# Designing a minibinder against the putative lipoprotein VirB7

The target was the type IV secretion system putative lipoprotein VirB7 from an unclassified Sphingopyxis.

Target sequence: MRKILIGLTAAVALAGCQPKPEATTPERDAKAVMEAFWKNTDANRFGANGALLADDIVFIDPIWGRYEGKEAATRFLAQFEGAGDGCCTLDRLVTDGNVGWAFWTLHAPNDEQPWVGVYQVKDGKIVFYQDIHQRVYSAEEQAAHKAAFKQAQDAKKSAKTRG

Starting binder sequence: DDDDEEEVKELFAKADELLAKRDYDKIKKVIKELEKIVENNPNALSPSRAADFFFKLNERAEKTDDEDEKEELEELMRMIGDIMYLVVKLSQ

In silico complex, binder last:
Amino acid sequence: MRKILIGLTAAVALAGCQPKPEATTPERDAKAVMEAFWKNTDANRFGANGALLADDIVFIDPIWGRYEGKEAATRFLAQFEGAGDGCCTLDRLVTDGNVGWAFWTLHAPNDEQPWVGVYQVKDGKIVFYQDIHQRVYSAEEQAAHKAAFKQAQDAKKSAKTRG
Amino acid sequence: DDDDEEEVKELFAKADELLAKRDYDKIKKVIKELEKIVENNPNALSPSRAADFFFKLNERAEKTDDEDEKEELEELMRMIGDIMYLVVKLSQ
Repeated sequence: MRKILIGLTAAVALAGCQPKPEATTPERDAKAVMEAFWKNTDANRFGANGALLADDIVFIDPIWGRYEGKEAATRFLAQFEGAGDGCCTLDRLVTDGNVGWAFWTLHAPNDEQPWVGVYQVKDGKIVFYQDIHQRVYSAEEQAAHKAAFKQAQDAKKSAKTRG
Repeated sequence: DDDDEEEVKELFAKADELLAKRDYDKIKKVIKELEKIVENNPNALSPSRAADFFFKLNERAEKTDDEDEKEELEELMRMIGDIMYLVVKLSQ
């Protein structure tokens, strides 16, 4: 407890001599927001990405569907905490002004799938996000993907209960 | 270079006109021309310009009740994504 308070005191002392954290995170451009998004994702804090979403976001996933609004999109993201750990490796970000492209790999059981996410950012928040496959998935493949994810969720819950 | 960037700009202006006419076959040809330019000069395609066209395709794909039209639009969206992935690979 005292170490935390000392840390807070040091943070306050640094505020007058350092860049303004609120002005840099979240920043008003796509790069800063996307980097924060993937930092949370890498830390398996998918639900923390909710803070980066605009209230009226449109979030589209070709497997799971369309989510309108910050609350719905945040709940969707949060469901991957635990079972989605390590699912998703960011390969490259490219940005231009208020838009960005993330190229990433979904680690499926026998398939390293290339994916792309397209972002639109306004006032430091994600107003639109869409994943797209770089290949077409059949309804059977989509169902298999959902089933595998559910199995991983159930396995994580069972292990946590026994541990 | 500057000439390639201007050609890309003109190709997207043409793609916009073709989208208004719903001429998806010709849009595919425009995208293939874009790919050739990117293969030789990946910096000619700005991520913002590619995203703007992607968003236009998606807006129509979500509104249409025509299954064939939706499939055409989604194919074009994947083709734009493939070109942007090529930009990333060639810029590494």

All structures and binding changes here were computed by a model, and none was observed experimentally.

## 1. A51→M

Predicted binding verdict for A51→M in the binder: much worse than the starting design, the first baseline. A51, on helix 3, had rested against the target's V99 and W101, and with methionine the model found no reliable pose. The spot probably had room only for a small side chain.

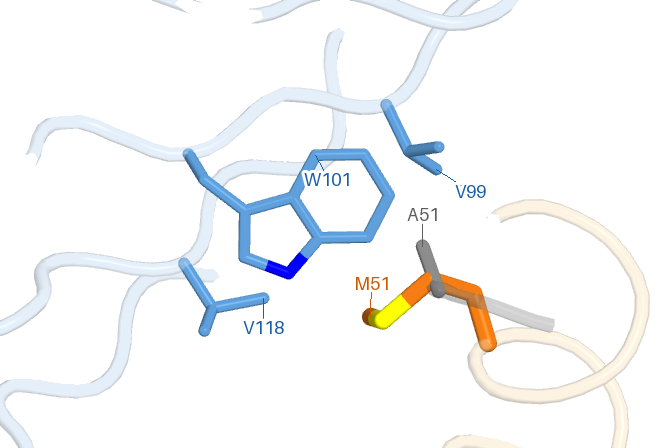
A51→M beside target V99, W101 and V118, with the old side chain gray, the new one orange and target residues blue. Dashes in these pictures mark polar contacts in a single prediction; the description keeps to bonds found in a majority of the models.

## 2. N58→A/M77→T/Y85→K

For the N58→A/M77→T/Y85→K variant, the predicted result was a large binding loss relative to the baseline. N58 on helix 3 and M77 on helix 4 had only grazed the target, while Y85, also on helix 4, had leaned on target F103. The variant could not be placed confidently. Trading an aromatic contact for a charge may have hurt, but no mutation was isolated.

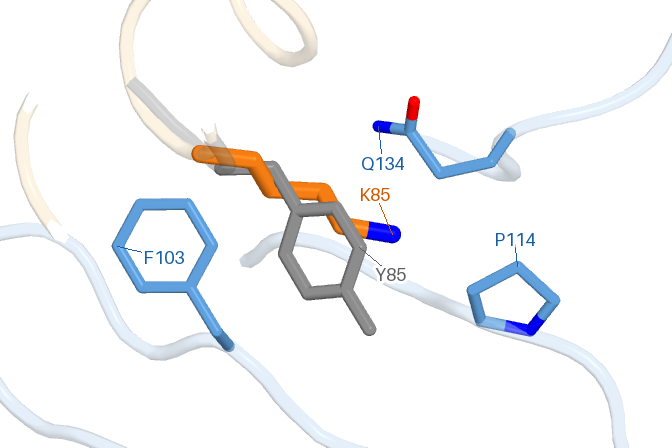
Y85→K with target F103, P114 and Q134.

## 3. F54→V/F55→M/Y85→K

Modelling F54→V/F55→M/Y85→K suggested far poorer binding. On helix 3, F54 had covered target W101, V118, Q130 and I132, and F55 had covered V99, V118, Q120 and F128. With both rings and Y85 replaced together, no dependable pose emerged, and the blame could not be divided.

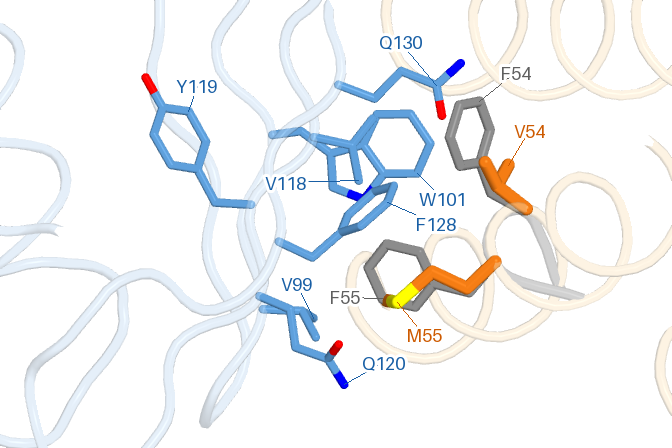
F54→V/F55→M, laid onto the earlier pose, with target V99, W101, V118 and F128.

## 4. E62→V/Y85→T/Q92→D

The computed verdict on E62→V/Y85→T/Q92→D: binding worsened sharply. Valine could not keep the salt bridge from helix 3's E62 to target R66, and threonine removed the ring beside target F103. The binder's terminal Q92 had only brushed target R92. The pose became uncertain, and either of the first two changes was a plausible cause.

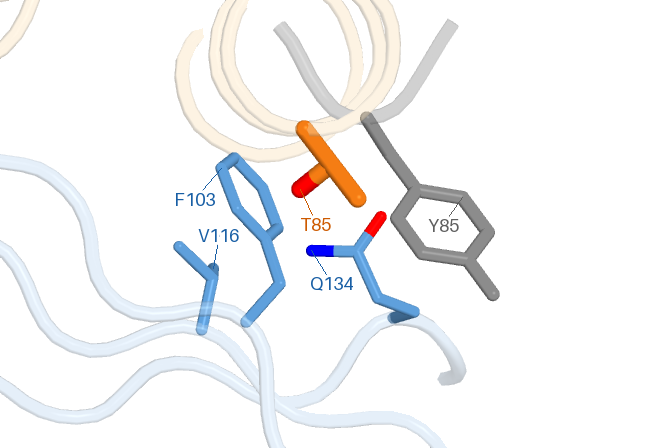
Y85→T, laid onto the earlier pose, with target F103, V116 and Q134.

## 5. A50→E

With A50→E, predicted binding fell far below the baseline. A50 on helix 3 had lightly touched target W101, whereas glutamate found no stable partner. The binder shifted, pulling its I80 off target W101 and its V88 off target V94. A carboxylate seemed poorly suited to the edge of this hydrophobic patch.

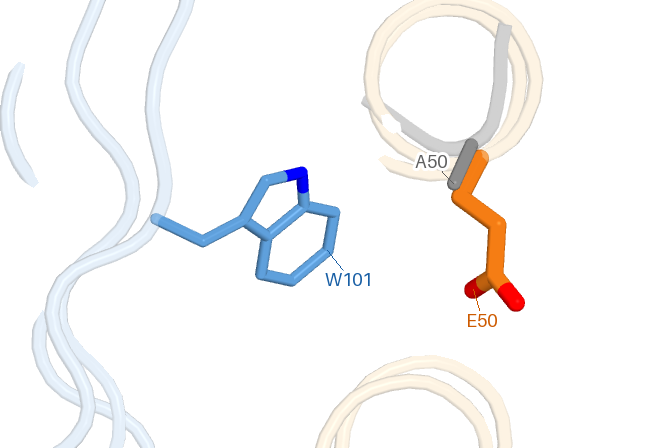
A50→E with target W101.

## 6. R78→K

Modelling R78→K pointed to much weaker binding. R78 on helix 4 had skimmed target I132, H133, Q134 and V136, yet lysine left no trustworthy pose despite keeping the charge. Arginine's reach or its flat guanidinium group may have mattered, though such faint contacts did not explain the size of the loss.

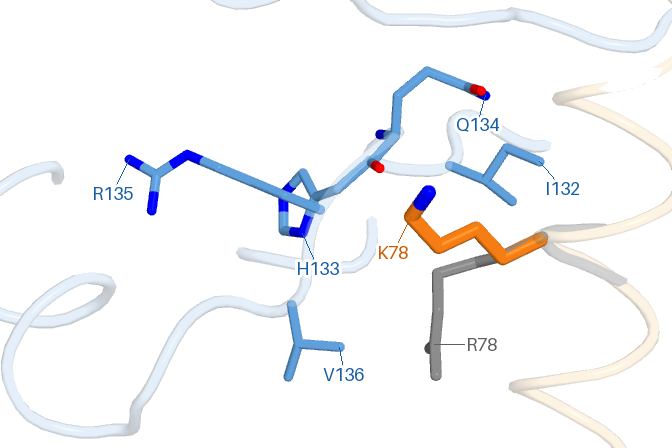
R78→K, laid onto the earlier pose, with target I132, H133, Q134 and V136.

## 7. F54→W/D82→K/M84→L

Predicted verdict for F54→W/D82→K/M84→L: binding greatly worsened. The binder moved, and tryptophan left F54's patch to graze target F103. On helix 4, position 82 drifted from target Q134 to W101, and position 84 from W101 and F103 to V116, V118 and I132. Binder P47 and S48 lost their backbone hydrogen bonds to target W101 and D96. Crowding by tryptophan was one possible cause.

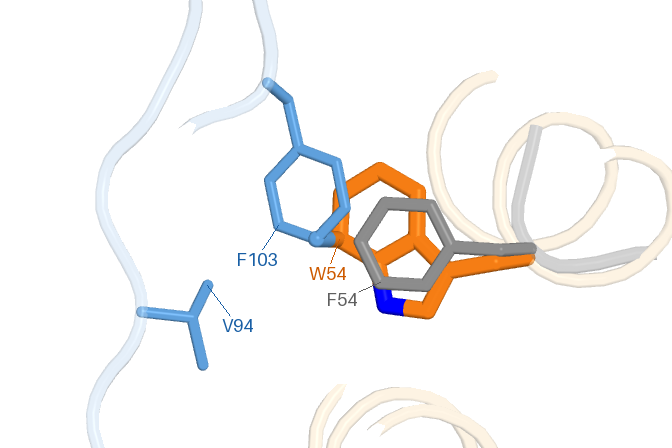
F54→W, with the old binder laid onto the new pose, near target V94 and F103.

## 8. S46→R

For S46→R, the computed result was a binding loss against the baseline. S46, in the loop before helix 3, had made little contact with target D96, and arginine formed a salt bridge to it. However, the pose shifted, separating binder I80 from target W101 and binder V88 from target V94. The ion pair apparently did not repay the lost packing.

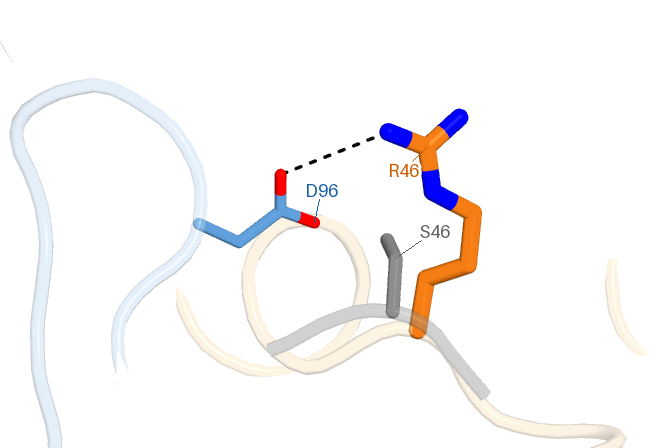
S46→R with target D96.

## 9. S48→K/N58→A/E74→A

Modelling S48→K/N58→A/E74→A suggested far better binding, and this variant became the baseline. Early in helix 3, lysine kept serine's backbone hydrogen bond and packing with target D96 while also reaching V99. Its long hydrocarbon stem suited valine, and its charge suited the nearby aspartate. A58 still grazed target F128 and Q130 but no longer I60, and position 74 had no persistent contact before or after. Lysine was the likeliest contributor, although all three changed together.

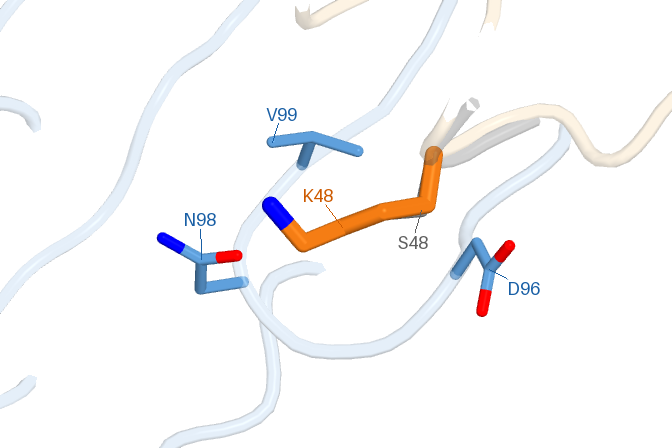
S48→K with target D96, N98 and V99.

## 10. K48→A

The predicted verdict on K48→A: binding was much worse. Alanine kept the contacts with target D96 but could not reach V99. Binder A50 also lost its packing on target W101, and a new hydrogen bond from binder S46 to target D96 did not compensate. This single mutation supported a real role for the lysine side chain.

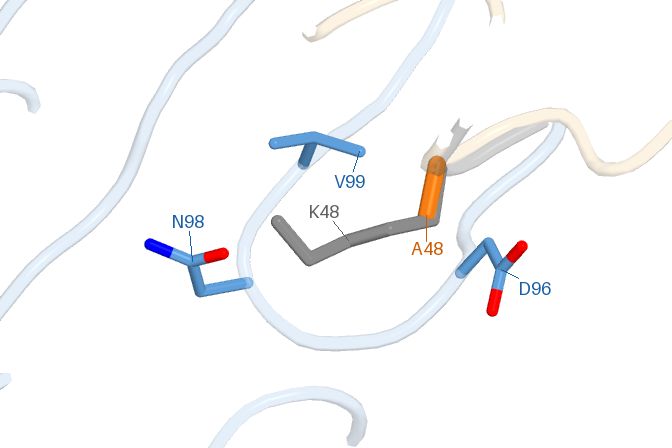
K48→A with target D96, N98 and V99.

## 11. Y85→N

For Y85→N, the prediction was a large drop in binding from the baseline. Asparagine still lay against target F103, while binder P47 lost contact with target V94. These changes explained little, but a small amide was presumably a poor substitute for a broad aromatic face. That fitted the earlier losses in variants carrying lysine or threonine here.

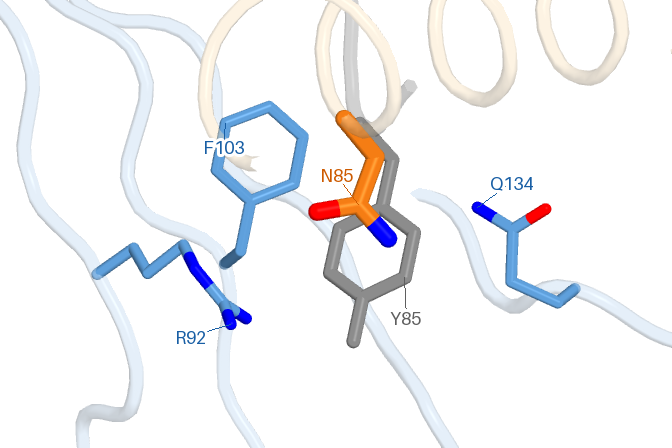
Y85→N with target R92, F103 and Q134.

## 12. A58→T/R78→F/I80→F

Modelling A58→T/R78→F/I80→F indicated much poorer binding. T58 settled against target F128 and hydrogen-bonded to Q130, and F78 touched target Q134 as arginine had. On helix 4, however, F80 only brushed target W101, where isoleucine had fitted closely. Binder A50 also came off target W101, and binder E62 off target I60. Looser packing around the tryptophan may have outweighed the gains.

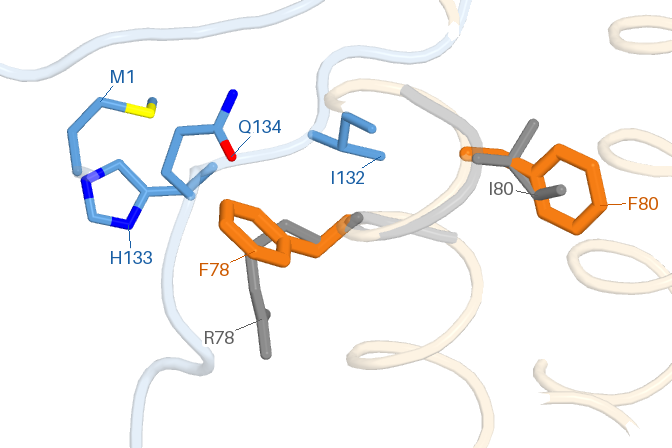
R78→F/I80→F, with the old binder laid onto the new pose, near target I132, H133 and Q134.

## 13. F54→V

Predicted verdict for F54→V alone: binding improved, giving a new baseline. Valine kept target W101 and Q130 but gave up V118 and I132, and binder V88 lost target V94. In exchange, binder A58 and M77 closed onto target F128 and Q130 respectively, and binder R78 gained a backbone hydrogen bond to target Q134. The smaller side chain probably let both helices sit closer. Its presence in variant 3 had said little about its own merit.

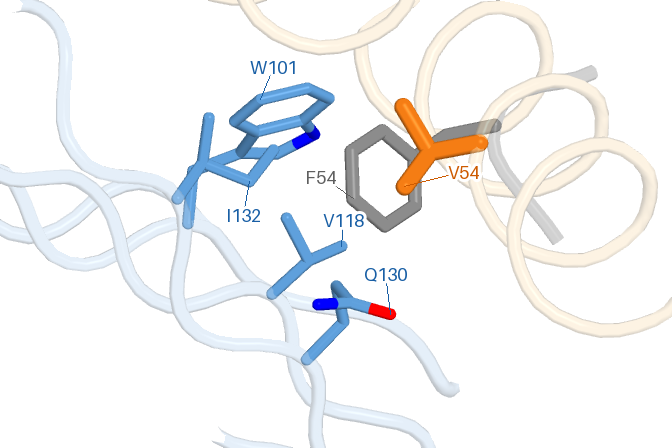
F54→V with target W101, V118, Q130 and I132.

## 14. A50→D/V54→E/R78→F

For A50→D/V54→E/R78→F, computed binding fell far short of the baseline. D50 lost target W101, while E54 hydrogen-bonded to it in place of valine's packing. F78 traded target H133 and V136 for P114, W115 and V116. The shifted binder gained a salt bridge from its D82 to target R92, but lost P47's hydrogen bond to target W101 and K48's packing on target D96. Acids beside the tryptophan were plausible culprits, echoing A50→E.

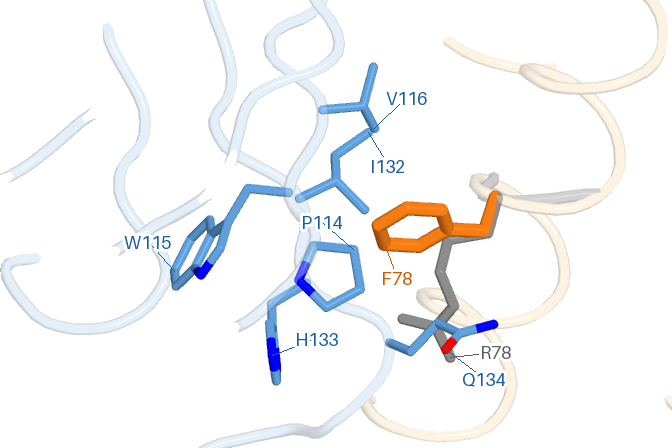
R78→F, with the old binder laid onto the new pose, near target P114, W115, V116 and Q134.

## 15. S46→R/A58→R/G81→D

Modelling S46→R/A58→R/G81→D suggested poorer binding, so the baseline stayed. R46 again paired with target D96, and R58 extended beyond target F128 to I60 and Q130, hydrogen-bonding to the latter. On helix 4, D81 pressed against target V116 and I132, an awkward setting for a charge that replaced a barely engaged glycine. Binder V54 and M77 lost target Q130, and binder E62 lost its packing on target R66. The added bulk may have propped the interface open.

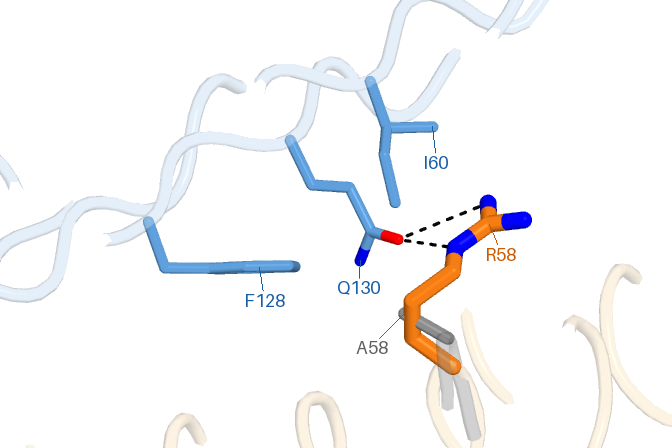
A58→R with target I60, F128 and Q130.

## What the predictions favored

The best design was variant 13, carrying S48→K/F54→V/N58→A/E74→A. It had a confidently modelled interface and far better predicted binding than the start.

Final binder sequence: DDDDEEEVKELFAKADELLAKRDYDKIKKVIKELEKIVENNPNALSPKRAADFVFKLAERAEKTDDEDEKEELAELMRMIGDIMYLVVKLSQ

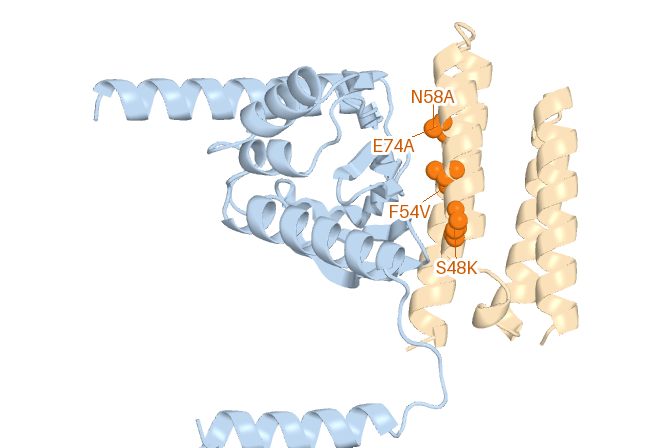
The final complex, with the target pale blue, the binder pale orange and side chains that differ from the start as orange spheres.

The predictions favored close, mostly hydrophobic packing of helices 3 and 4 on the target's strands. Target W101 was central, surrounded by the binder's small A50 and A51, compact V54, and nonpolar I80 and M84. Binder F55 covered target V99, V118 and F128, while binder Y85 and V88 met target F103. Single mutations supported alanine at 50 and 51, valine over phenylalanine at 54, and tyrosine at 85.

Around that core, the model favored the binder's long K48 beside target D96 and V99, and its R78 along target H133, Q134 and V136. The best design also kept a small A58, P47's backbone hydrogen bond to target W101, and E62's salt bridge to target R66, though none was tested alone.

The predictions argued against bulk at binder position 51, acids near target W101, and replacing binder K48, R78 or Y85. New salt bridges and hydrogen bonds did not pay off in variants that lost packing elsewhere.